Side-chain changes in a nanobody against ribonuclease VapC

The surface that this nanobody covered on ribonuclease VapC, from Actinomycetes, consisted of helices and their neighbouring loops, with acidic side chains lying among aromatic and small nonpolar ones. All structures and rankings below came from computed predictions of the interface, and none was tested by experiment.

Target sequence: MLVVDTNVLVYAAHVGSAHHAVTARWLEDTVKGPQVLAVPWVAALGFLRITTNPRVFAEPFTTDEALTALDAWLAHPGVTVPQPTTRHPQVLAGLLRESGTAGNLTTDAHIAALAVEHGAEVATFDRDFARFGVRVVVPGEG

Starting nanobody: QVQLVETGGGLVQPGGSLRLSCTASGFISMFALMTWYRQAPGKQRELVAVIFLGNGISNYTDSVRGRFTISRDNTKNMVYLQMNSLKPEDTAVYYCNVNKSESWGQGTQVTVSS

Predicted starting complex, target first:
């Protein structure tokens, strides 16, 4: 199981992204393999916010385009939505205490906590996820 | 780089039908969105229909819902727009696009006139 970060979804979907080609290829190859992609709702919401933002993309998705992509991903048989367990508050608190801060790391710690609870790795371009003691998979590397 | 070619436009009477084709060359991911846009003279380009290539999930702008159908043939790298019950308001140049590429084809002219 690979828990995907927001940047993986954004880069796969929008050709204006710097890593689009490698991410799109990696995603297609990964869903043909044995791995299940876990798309957490926080990453799905980040995808909707970022791809529709004209400050990020010169040609942003319309709301209908972004929702169509999300609907399609959530319906894909190789994709699941990871749910937090009853341990989530404890796991999250542990990760935030070890990092010594919350603030801008709160969302990343939540995604890392989901990965811990499901015994999963995190797929992301943000190598700082390694600070939470989770295995990081960077699309196109290795 | 994906290159896109639109075909199938023409002149039809109100109530008529046309089928537009979008042919893509190059790699297209099964996680791609392909979109039909149209642009009437003096207006901004607008979304008509969108399809996710992997599973065919699609959506439409309200003015064409129930009259237009977007579909795909992934084995041929083609996307289609079946346009039924055409109205003069559908007169425009129709463009296809993949994943909001900045690279646009020439489009195909649709003219609905008596």
């Amino acid at each position: 199981m690979l828990v995907v970060d927001t940047n993986v979804l954004v880069y796969a979907a929008h050709v204006g992204s710097a890593h689009h080609a490698v991410t799109a290829r990696w995603l297609e190859d990964t869903v043909k393999g044995p791995q299940v992609l876990a798309v957490p709702w926080v990453a799905a919401l980040g995808f909707l916010r970022i791809t529709t933002n004209p400050r990020v993309f010169a040609e942003p998705f319309t709301t209908d385009e972004a929702l169509t992509a999300l609907d399609a991903w959530l319906a894909h048989p190789g994709v699941t939505v990871p749910q937090p367990t009853t341990r989530h508050p404890q796991v999250l608190a542990g990760l935030l205490r070890e990092s010594g801060t919350a603030g801008n790391l709160t969302t990343d710690a939540h995604i890392a906590a989901l990965a811990v609870e499901h015994g999963a790795e995190v797929a992301t371009f943000d190598r700082d996820f390694a600070r939470f003691g989770v295995r990081v998979v960077v699309p196109g590397e290795g | 780089q994906v290159q896109l070619v639109e075909t199938g436009g023409g002149l039809v009477q109100p109530g008529g039908s046309l089928r537009l084709s979008c042919t893509a060359s190059g790699f297209i991911s099964m996680f791609a969105l392909m979109t039909w846009y149209r642009q009437a003279p003096g207006k901004q380009r607008e979304l008509v229909a969108v399809i996710f290539l992997g599973n065919g999930i699609s959506n439409y702008t309200d003015s064409v819902r129930g009259r237009f159908t977007i579909s795909r043939d992934n084995t041929k790298n083609m996307v289609y727009l079946q346009m039924n019950s055409l109205k003069p308001e559908d007169t425009a140049v129709y463009y296809c696009n993949v994943n909001k590429s900045e690279s646009w084809g020439q489009g195909t002219q649709v003219t609905v006139s008596s």

Residues were numbered sequentially along each chain, not by an antibody scheme. Each variant was made from the running best and compared with it.

1. Val50Ser, in CDR2, ranked far worse than the starting design. The valine had rested against Glu65 and Thr68 on a target helix. The serine variant could not be placed on the target with confidence, so its contacts were unknown, but the loss of a snug nonpolar contact was a plausible cause.

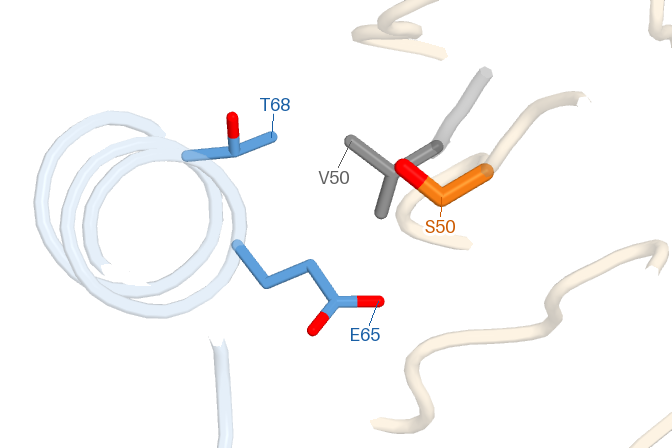
Val50Ser beside target Glu65 and Thr68, with the old side chain in gray, the new one in orange and target residues in blue. These views use one predicted model apiece and draw its polar contacts as dashes; the discussion ignores those that don't recur across predictions.

2. Met30Asp, in CDR1, ranked about the same and was not kept. Methionine had lain against target Glu28, with a backbone hydrogen bond to it, whereas aspartate only grazed that residue. Binder Asn59 gained a contact with target Asp64, which may have offset the loss.

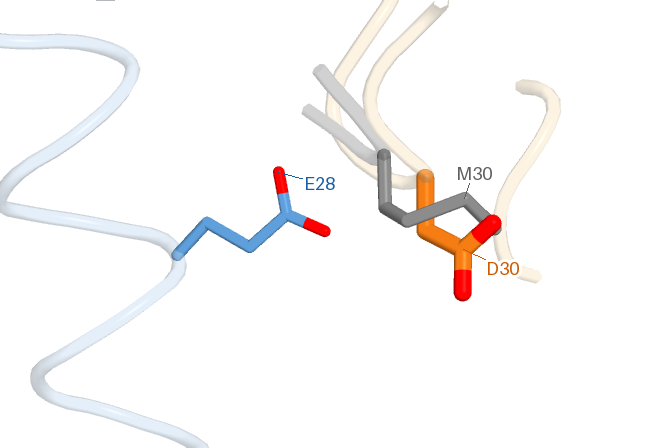
Met30Asp with target Glu28.

3. Ser101Thr, in CDR3, left the ranking essentially unchanged. Both side chains just brushed target Val15, so the added methyl group apparently had little to do. Binder Asn99 lost its contact with target Ala13 at no evident cost, and the starting design remained the running best.

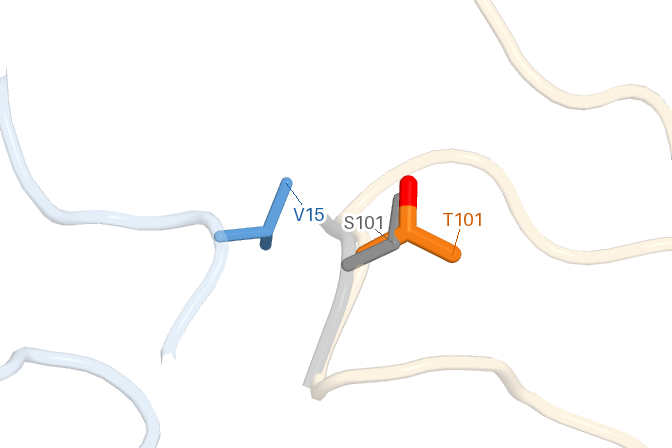
Ser101Thr next to target Val15.

4. Asn99Gly, also in CDR3, was expected to give a stronger binder and became the running best. The asparagine's contact with target Ala13 disappeared, but the backbone-to-backbone hydrogen bond with target Val15 survived, and binder Ser101 now settled against Val15 too. The main chain seemed to be what mattered here, and glycine may have let it fit the target loop more comfortably.

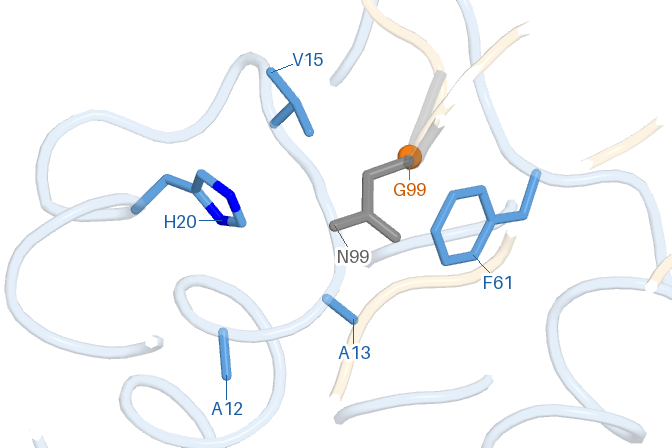
Asn99Gly among target Ala12, Ala13, Val15, His20 and Phe61.

5. With Phe27Gln, in CDR1, the design ranked level with the running best, and the change was dropped. The ring had leaned on target Arg25, which glutamine hardly reached, and binder Ser101 no longer packed against target Val15. Neither contact appeared to count for much.

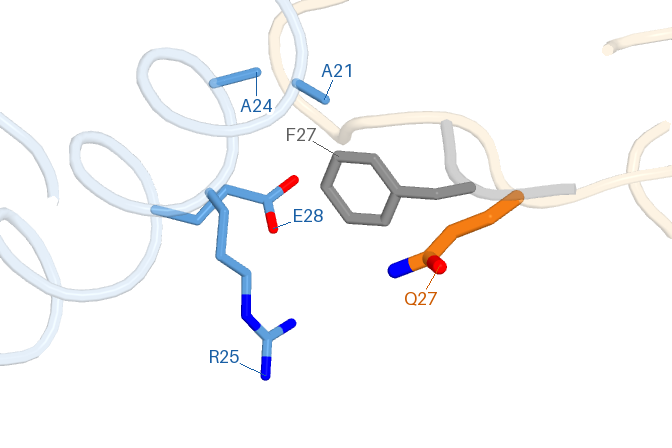
Phe27Gln near target Ala21, Ala24, Arg25 and Glu28.

6. Asn55Asp, in CDR2, was expected to make a weaker binder. Asparagine had hydrogen-bonded to the backbone of target Ala72, while aspartate merely sat against that residue. An amide can donate a hydrogen bond to a backbone carbonyl and a carboxylate cannot, which probably explained the result, although binder Ser101 also lost its contact with target Val15.

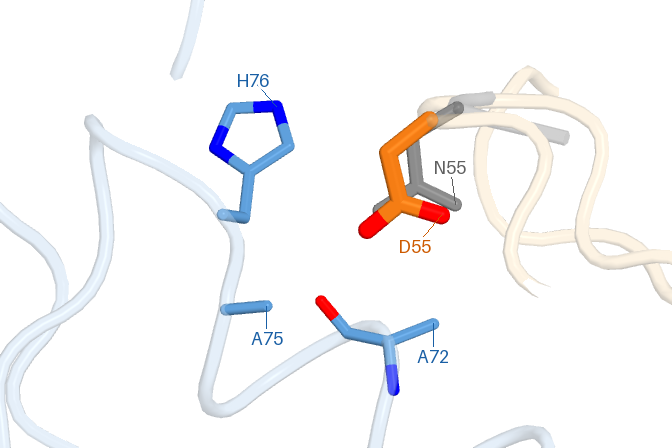
Asn55Asp with target Ala72, Ala75 and His76.

7. Phe52Tyr, in CDR2, ranked worse. Tyrosine kept the phenylalanine's packing against target Ala72 and Trp73 and added a hydrogen bond to Trp73, so the contacts alone did not explain the drop. One possibility was that the site had no room for a longer side chain.

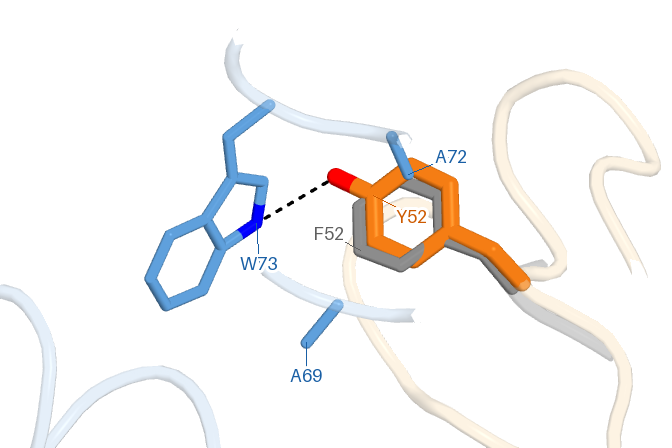
Phe52Tyr facing target Ala69, Ala72 and Trp73.

8. Phe52Ala ranked better and was carried forward alongside Asn99Gly. Alanine gave up the ring's packing against target Ala72 and Trp73, and only skimmed Thr68 and Ala72. Elsewhere, binder Asn55 gained packing against target Ala72, and binder Asn59 against target Asp64. Removing bulk may have let the rest of CDR2 lie better along the helix.

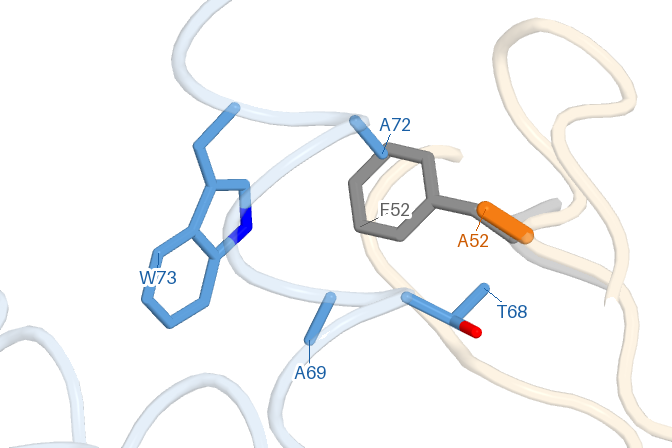
Phe52Ala facing target Thr68, Ala69, Ala72 and Trp73.

9. The Val50Glu variant was expected to be a much weaker binder. Glutamate still touched target Glu65 and Thr68, and even hydrogen-bonded to Thr68, but it put a negative charge close to that of Glu65. Binder Thr35 lost its hydrogen bond to Glu65, and binder Leu33 and Leu47 lost contact with target Phe61 and Thr62, respectively. Repulsion likely unsettled this patch, outweighing a new contact between binder Phe27 and target Ala24.

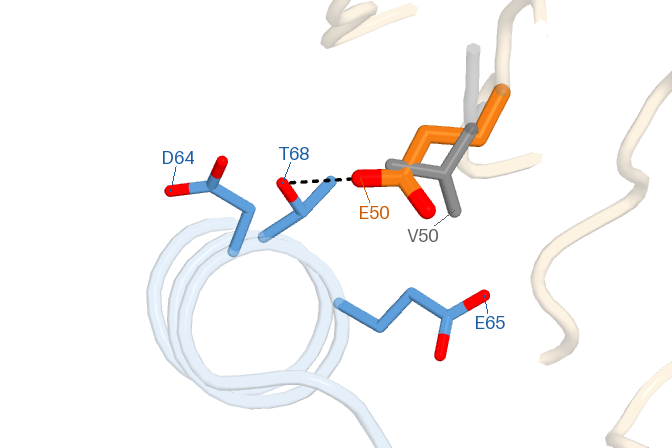
Val50Glu beside target Asp64, Glu65 and Thr68.

10. Ala52Leu ranked far worse. Leucine restored packing against target Ala72 and Trp73, and binder Ser29 gained a contact with target Ala24. However, binder Phe31, Leu33 and Leu47 lost their respective contacts with target Glu28, Thr68 and Thr62. Together with the phenylalanine and tyrosine results, this suggested that bulk at position 52 bought local contact at the expense of the wider fit.

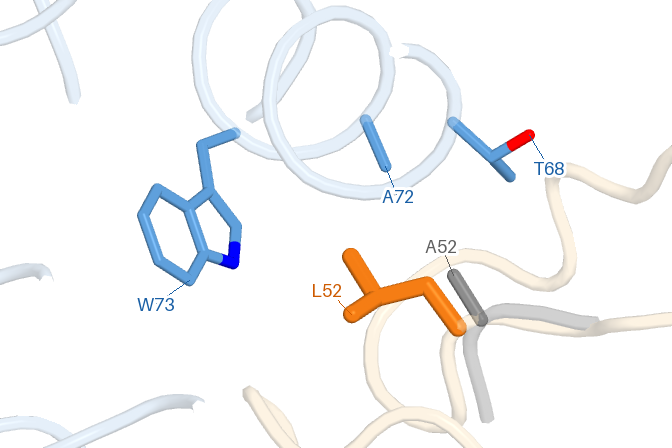
Ala52Leu with target Thr68, Ala72 and Trp73.

11. Phe31Leu, in CDR1, was expected to yield a weaker binder. The ring had spanned target Leu27, Glu28 and Val31 on one helix and Trp73 and His76 across from them. Leucine retained only Leu27. Being hydrophobic was apparently not enough, and the site seemed to need the breadth of the ring.

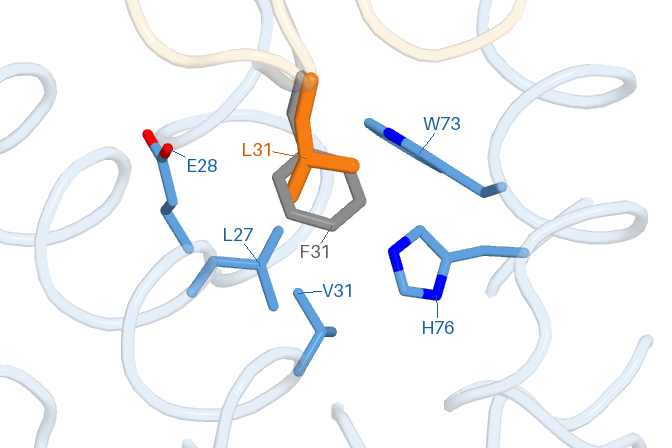
Phe31Leu among target Leu27, Glu28, Val31, Trp73 and His76.

12. Lys100Gly, in CDR3, ranked better and joined the running best. Lysine had packed against target His14, Glu59, Pro60 and Phe61, hydrogen-bonded to the Pro60 backbone and formed a salt bridge with Glu65. Glycine made only glancing contacts, and binder Phe31 and Asn59 lost touch with target His76 and Asp64, respectively. In exchange, binder Val98 met target Val15, and binder Glu102 met target Ala58 and Glu59. Confining a long, charged side chain costs hydration and freedom of motion, so the lysine may have contributed less than its contacts implied while keeping its neighbours off the target.

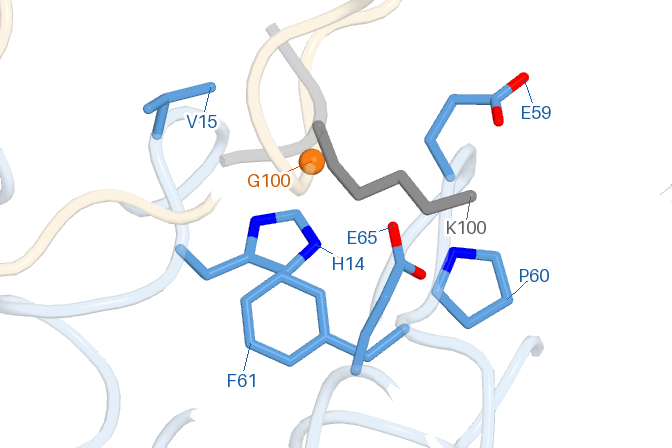
Lys100Gly with target His14, Val15, Glu59, Pro60, Phe61 and Glu65.

13. Ser58Gln, in CDR2, made no real difference to the ranking and was left behind. Serine had been just within reach of target Thr68, and glutamine found no consistent partner, as might be expected at the edge of an interface.

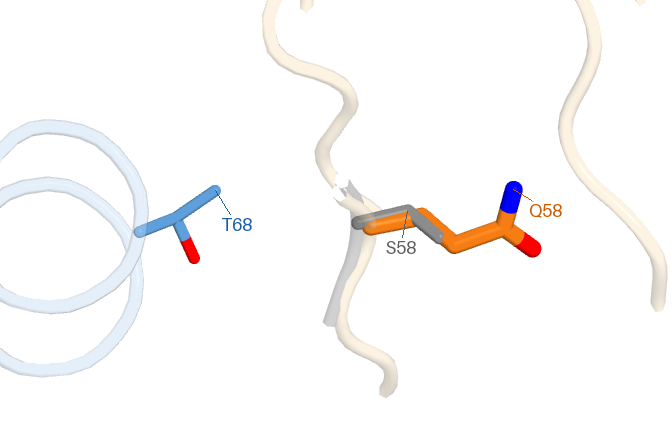
Ser58Gln and target Thr68.

14. With Leu33Gln, in CDR1, the nanobody was expected to be a far weaker binder. Leucine had nestled among target Phe61, Glu65, Thr68 and Ala69. Glutamine kept only Ala69, adding a hydrogen bond to its backbone, and binder Glu102 lost contact with target Ala58. The new polar bond was presumably a poor trade for broad nonpolar packing.

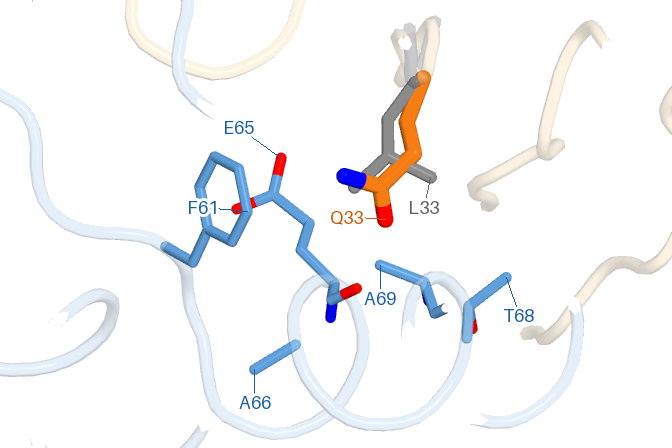
Leu33Gln among target Phe61, Glu65, Ala66, Thr68 and Ala69.

15. Val50Gly ranked far worse. Where valine had covered target Glu65 and Thr68, glycine made no lasting contact. Binder Leu33 also came away from target Phe61 and Ala69, and binder Thr35 stopped packing against Glu65, although binder Asn59 gained a hydrogen bond to Thr68. As with serine and glutamate, the result suggested that a compact nonpolar side chain here supported the surrounding interface.

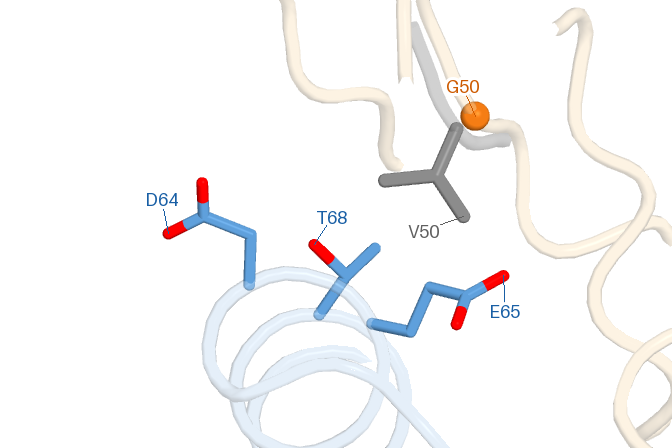
Val50Gly beside target Asp64, Glu65 and Thr68.

The best design overall was variant 12, which combined Phe52Ala, Asn99Gly and Lys100Gly. It ranked far better than the start, and its interface was predicted with confidence.

Final sequence: QVQLVETGGGLVQPGGSLRLSCTASGFISMFALMTWYRQAPGKQRELVAVIALGNGISNYTDSVRGRFTISRDNTKNMVYLQMNSLKPEDTAVYYCNVGGSESWGQGTQVTVSS

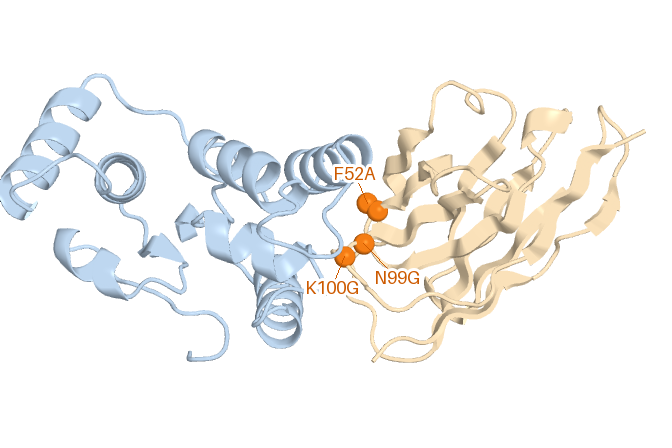
The final complex, with the target in pale blue, the binder in pale orange and the side chains that differ from the start as orange spheres.

The predictions favored a binder built around three nonpolar side chains: an aromatic ring at position 31 between target Leu27, Val31 and Trp73, leucine at 33 against target Phe61 and Ala69, and valine at 50 over target Glu65 and Thr68. They also favored a hydrogen-bond donor at 55 for the backbone of target Ala72. In the final model, binder Thr35 and Tyr37 hydrogen-bonded to target Glu65, binder Ser29 did so to target Glu28, and binder Arg45 formed a salt bridge with target Glu59, although these positions were never varied.

Elsewhere, small residues ranked best: alanine at 52, and glycine at 99 and 100, where CDR3 met the backbone of target Val15. Binder positions 27, 30, 58 and 101 each tolerated the one change tried. What the predictions disfavored was bulk at 52, an acidic side chain at 50 or 55, and smaller or more polar replacements at the three nonpolar positions, even when a change brought a new hydrogen bond.